The target is an FHA domain-containing protein from uncultured Parolsenella sp.

Target sequence: MSPSCVRVSCGDMTVPMEVGKEGLVLGREPGCDVVIDHPEVAARHLVLLFRDGVLFAQGLGAANSVLVNGWVLAGLCPLRCGDVVEVRGAGVTIRPWPAAGGRG

Starting minibinder sequence: MKVEEVKEKGEIIEKLPNYTIYRYKIGNGFLVVFENKKGENIMVRLKTDRQIRRQIELLKLSQ

Backbone model:
Amino acid sequence: MSPSCVRVSCGDMTVPMEVGKEGLVLGREPGCDVVIDHPEVAARHLVLLFRDGVLFAQGLGAANSVLVNGWVLAGLCPLRCGDVVEVRGAGVTIRPWPAAGGRG
Amino acid sequence: MKVEEVKEKGEIIEKLPNYTIYRYKIGNGFLVVFENKKGENIMVRLKTDRQIRRQIELLKLSQ
């Protein structure tokens, strides 16, 4: 089974990233896995986790700082293809992206 | 460390039609900057050269 992937977007920039079993932390702090230097991004803003074949998102920063499909993220939220995770006020989005076509 | 320092002190490890990729070694891995032609960028931290190569291959496949 391939690891789950996401597309991380900022402006016209989009980069696919694997979310391994260790997870993927997005934040301003250089120790994060994805580092975004923006005033609206907390030191550690959110984490993506891949567990039992399911991708999850969880906020780590200020309450109400992460949206999933326009709704404020609370707790650990399972993600599916088509979901959009937004870092509120930072112009950063994260979309689940299935690795390779998977037809076969 | 900031994106500009990675670009100044690091090395270009890949040039693709739409992206330039920089790598800078740090104590516990690498800082890797993906930059488009407009100068927009995303910086990621990866632990090994193997992870860097895998991320670059994913980027190539997504183009």

All structures and binding effects here are computed, not measured.

Q: Is the E40R+R45E candidate a stronger or weaker binder than the baseline, initially the starting design?

A: Much weaker, by prediction. In the baseline's fourth strand, E40 hydrogen-bonds to the backbone of target D12, and R45 forms a salt bridge with target D33. E45 might repel D33, but the candidate cannot be placed reliably, and neither charge reversal is tested alone.

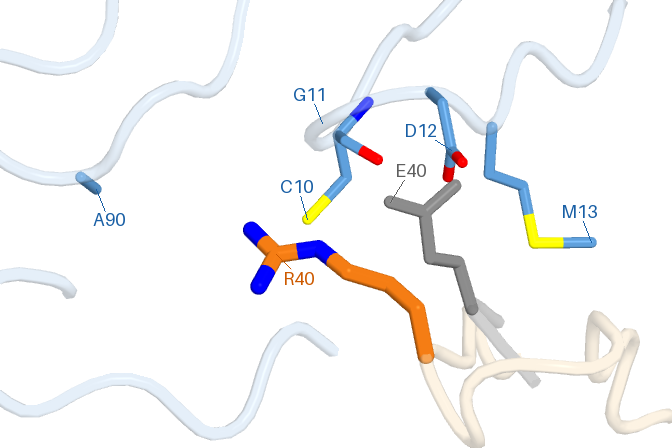
E40R near target G11, D12 and M13, with the old side chain gray, the new one orange and target residues blue. Here and below, any dashes link polar atoms that lie close in one sampled model; the description keeps to bonds found in a majority of the models.

Q: What consequence does E35D+N36Q+L58S have for binding?

A: Predicted binding becomes much weaker. L58, in the binder's second helix, rests against target C5, P16, E18 and W97, whereas the small, polar serine holds no lasting contact, which may explain the loss. The binder also shifts: in its third strand, D35 is disengaged and residue 36 trades target M13 for the backbone of target C10.

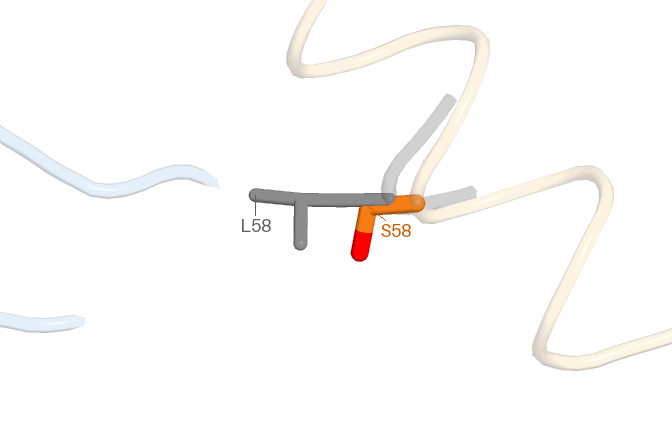
L58S, with the old binder overlaid on the new pose and no target residue close enough to draw.

Q: What's the likely effect of E35R+I42V+Q55E?

A: Likely a large loss in binding. In the baseline, E35 grazes target M13, I42 nestles against target V8, M13 and V15, and Q55 hydrogen-bonds to the backbone of target P16. Valine may underfill that hydrophobic patch, but without a dependable structure the cause stays open.

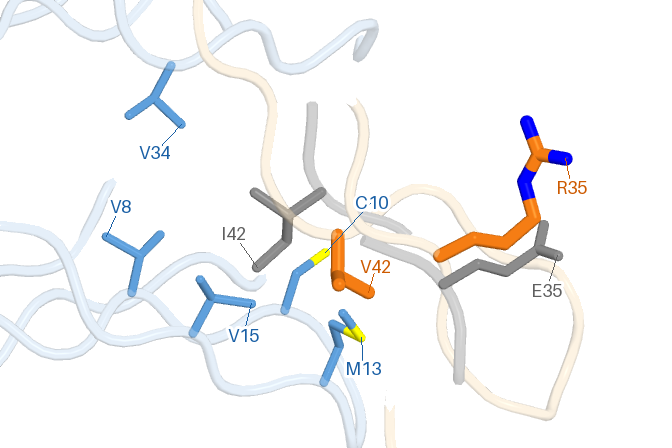
I42V+E35R overlaid on the earlier pose, near target V8, M13 and V15.

Q: Does E35Y improve or worsen binding?

A: Neither; it looks neutral in the prediction. Glutamate and tyrosine both only brush target M13, so this third-strand position appears to contribute little directly.

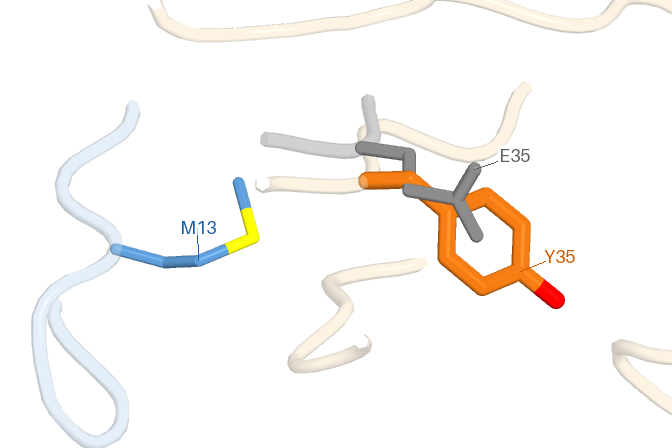
E35Y beside target M13.

Q: Is E35L+K38T a stronger or weaker binder than the baseline?

A: Neither; it is predicted to be about on par. Binder residue 35 stays peripheral, while the loop replacement K38T removes a salt bridge to target D12. That charge pair seems dispensable here.

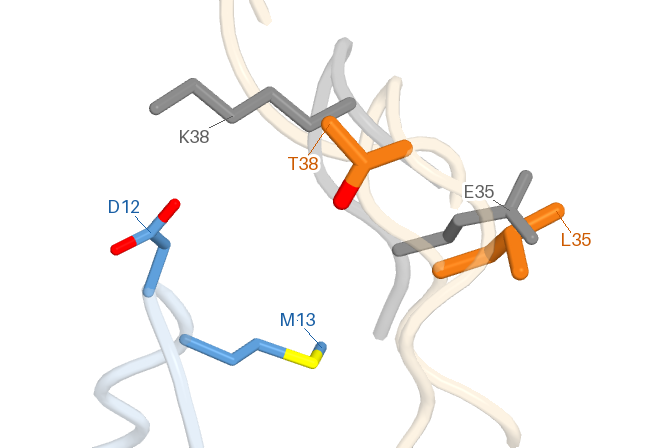
K38T+E35L near target D12 and M13.

Q: What does Q55H do to binding?

A: Predicted binding is essentially unchanged. The helix residue keeps touching target M17, and its hydrogen bond moves along the target backbone from P16 to E18, plausibly an even trade.

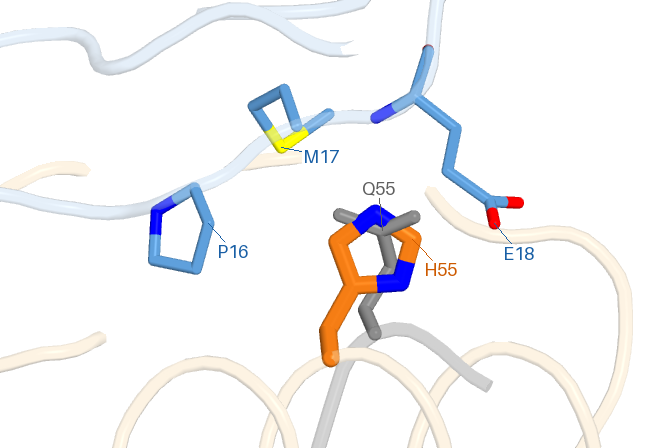
Q55H beside target P16, M17 and E18.

Q: What's the likely effect of V44T?

A: Likely no real change. V44, in the binder's fourth strand, touches target M17 and V34. Threonine retains only M17, but its similar branched shape may make its polarity tolerable.

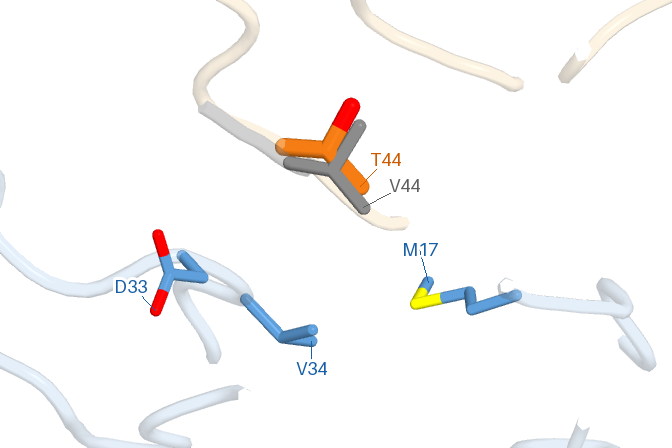
V44T near target M17, D33 and V34.

Q: Can you tell me whether R54F+S62D improves or worsens binding?

A: Neither, according to the prediction. On the binder's second helix, F54 lies against target E18 where arginine made a salt bridge. D62 leaves target P16, keeps target W97 and gains a salt bridge to target R7, so the changes may offset each other.

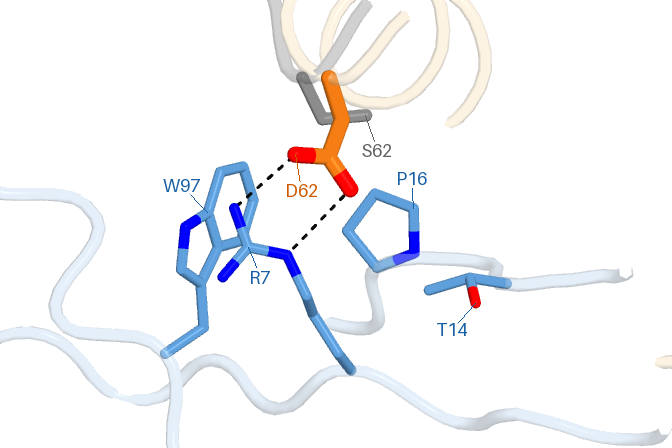
S62D near target R7, P16 and W97.

Q: Is K38Y+E40Q a stronger or weaker binder than the baseline?

A: Weaker, as modelled. Target D12 loses both its salt bridge with binder K38 and its backbone hydrogen bond with binder E40. Although glutamine removes a like-charge pairing, the lost hydrogen bond may matter more, given that losing K38 is tolerated in another candidate.

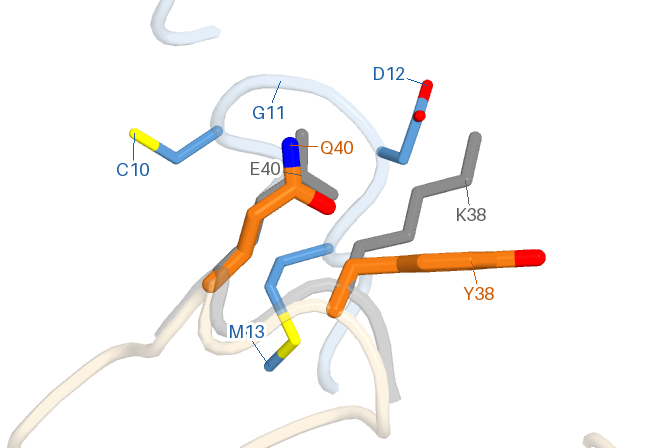
E40Q+K38Y near target G11, D12 and M13.

Q: What consequence does K2H+K38Y+E40V have?

A: Predicted binding becomes much weaker. Binder residue 2, in a loop, only skims the target before and after. Y38 again gives up the salt bridge, and V40, whose side chain cannot hydrogen-bond, leaves target G11 and D12. Releasing this target loop is a plausible cause.

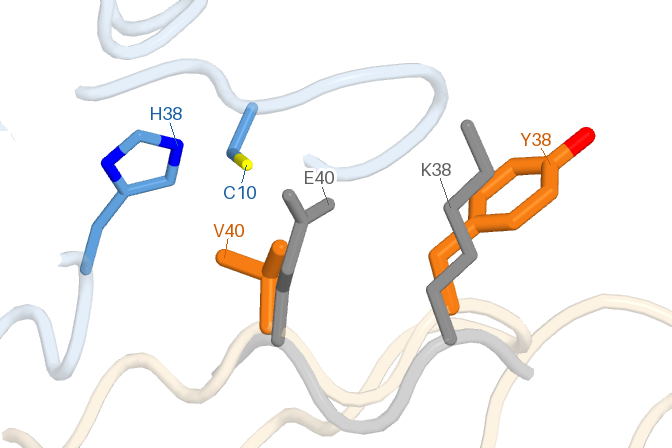
E40V+K38Y near target C10 and H38, with the old binder overlaid on the new pose.

Q: What's the likely effect of V44A+L59K?

A: Likely a large loss in binding. Binder A44 keeps target M17 but loses target V34, and helix residue 59 exchanges nonpolar contact with target P16 for a hydrogen bond to the backbone of target T14. Thinner hydrophobic packing may be responsible, though binder E40 also loses its hydrogen bond.

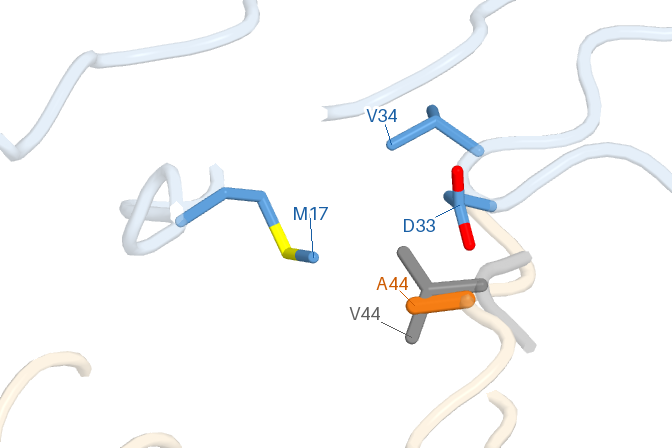
V44A near target M17, D33 and V34.

Q: Does I42Y improve or worsen binding?

A: It worsens predicted binding greatly. Tyrosine keeps isoleucine's contacts with target V8, M13 and V15 and adds target I36, so lost contacts are not the explanation. Its bulky ring and hydroxyl may fit this nonpolar patch poorly.

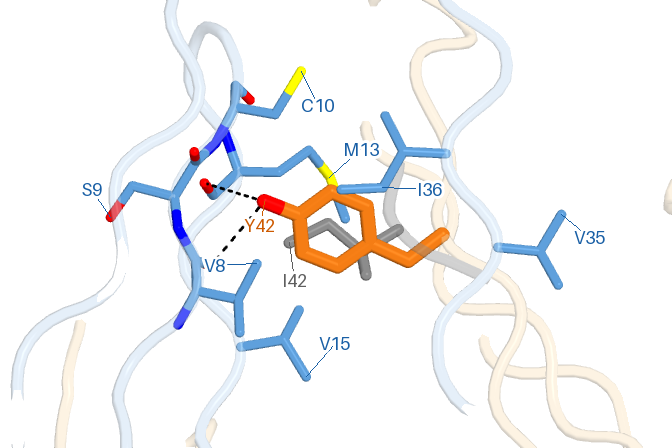
I42Y among target V8, M13, V15 and I36.

Q: Is N36Q a stronger or weaker binder than the baseline?

A: Weaker, by prediction. The longer amide still lies against target M13 and now reaches target D12 too. These contacts do not explain the decline.

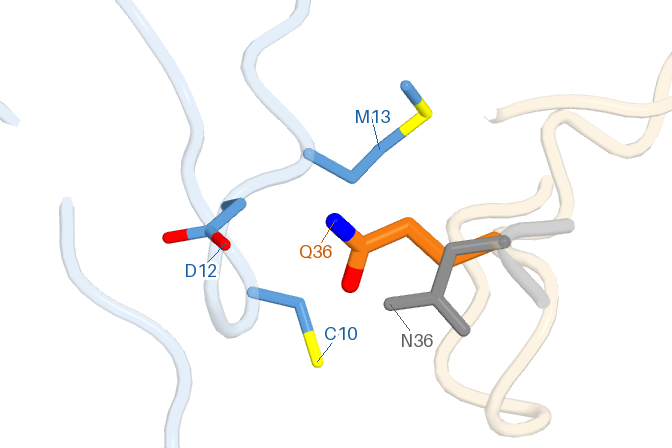
N36Q near target C10, D12 and M13, with the old binder overlaid on the new pose.

Q: What consequence does V3A have for binding?

A: Predicted binding becomes stronger, and this candidate becomes the baseline. Neither valine nor alanine, in the binder's first helix, has a persistent target contact. Binder E40 newly touches target M13, but any benefit appears indirect.

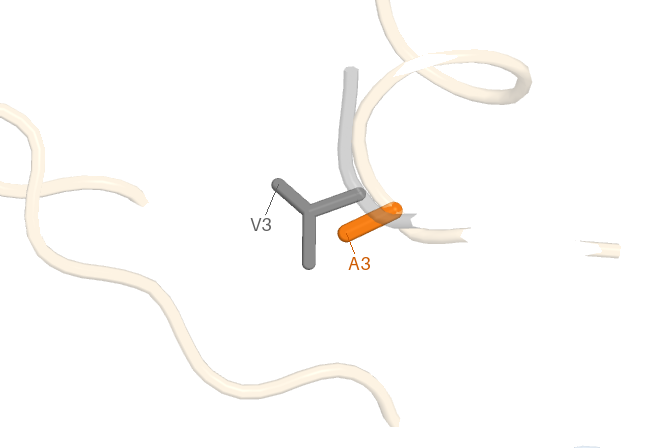
V3A, with no target residue close enough to draw.

Q: What's the likely effect of E35Y+V44I+Q55N?

A: Likely a gain in binding, and all three replacements join V3A in the baseline. Each keeps its target partners: M13 lightly for Y35, M17 and V34 for I44, and the P16 backbone for N55. Nearby, binder L46 gains target M17, while binder R45 gains target C32 and loses its salt bridge. Isoleucine may fill the site better, but its contribution is not isolated.

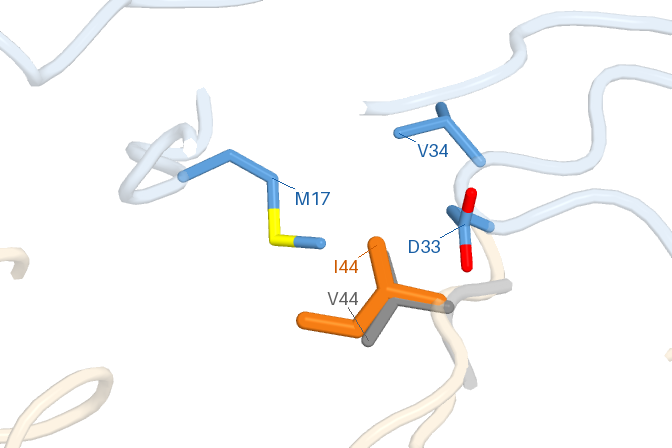
V44I near target M17, D33 and V34.

Q: Can you tell me whether N41K+I44L+L58F improves or worsens binding?

A: It worsens predicted binding. Residue 41, in the binder's fourth strand, remains marginal, L44 adds target V15, and F58 keeps target P16 and W97. The contacts offer no clear cause, though side-chain shape may matter.

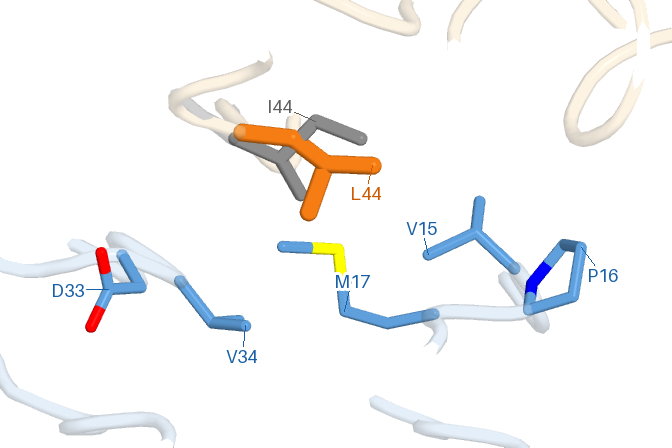
I44L near target V15, M17 and V34.

Q: Is L59R a stronger or weaker binder than the baseline?

A: Much weaker, as modelled. Arginine still touches target P16 and adds a hydrogen bond to the backbone of target T14, while packing shifts along the binder's fourth strand. As with L59K, placing a charge against this nonpolar surface may cost more than the bond returns.

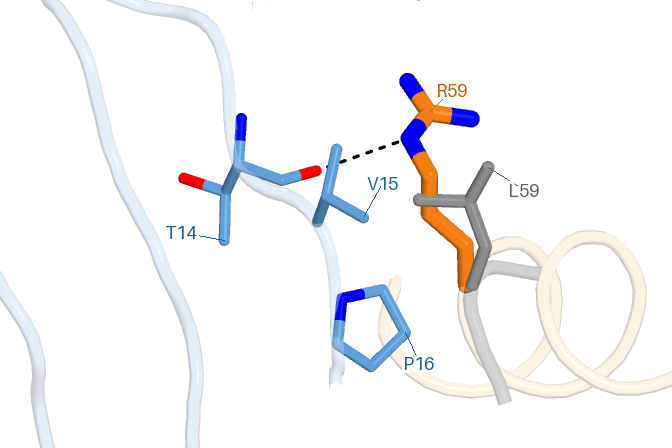
L59R beside target T14, V15 and P16.

Q: What does E40Y+R54Q do to binding?

A: Predicted binding becomes much weaker. Binder Y40 loses the hydrogen bond to target D12, and binder Q54 loses the salt bridge to target E18. Either could matter, though the result echoes the other replacements of E40.

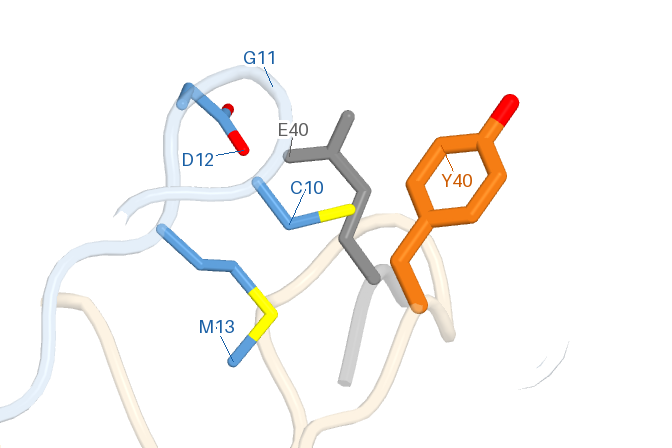
E40Y near target G11, D12 and M13.

Q: What's the likely effect of F34I+N55Q?

A: Likely a gain in binding, making this the baseline. In the binder's third strand, I34 touches target M13 and V15, where phenylalanine reaches only V15. The restored Q55 keeps the hydrogen bond to target P16. A closer hydrophobic fit is plausible, but neighbouring contacts are both gained and lost, and neither replacement is tested alone.

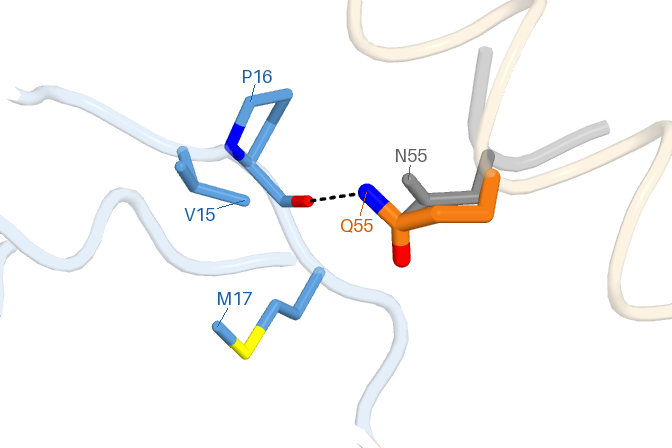
N55Q beside target V15, P16 and M17.

Q: Which design comes out best overall?

A: The one carrying V3A+F34I+E35Y+V44I. It is predicted to bind far better than the starting design, with a confidently modelled interface.

Final sequence: MKAEEVKEKGEIIEKLPNYTIYRYKIGNGFLVVIYNKKGENIMIRLKTDRQIRRQIELLKLSQ

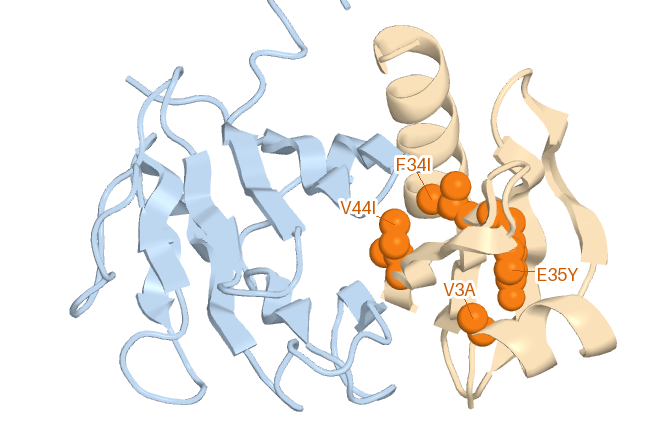
The final complex, with the target pale blue, the binder pale orange and side chains that differ from the start as orange spheres.

Q: What does this target want from a binder?

A: The predictions favor a binder strand that pairs with the target backbone, M43 with target V35 and R45 with target D33, beside medium-sized hydrophobic side chains. Isoleucines at binder positions 34, 42 and 44 cover target M13, V15 and M17, and leucines at 58 and 59 cover target P16. Around them, the favored polar contacts are binder E40 with the backbone of target D12, R45 with that of target G31, and a hydrogen-bonding residue at 55. Binder position 35 is permissive, and the salt bridges from K38 and R54 appear negotiable.

The clearest things to avoid in the binder are tyrosine at 42, positive charge at 59 and lengthening N36 to glutamine. Evidence from combined replacements also argues against replacing E40, reversing the charge of R45 or shrinking L58 to serine.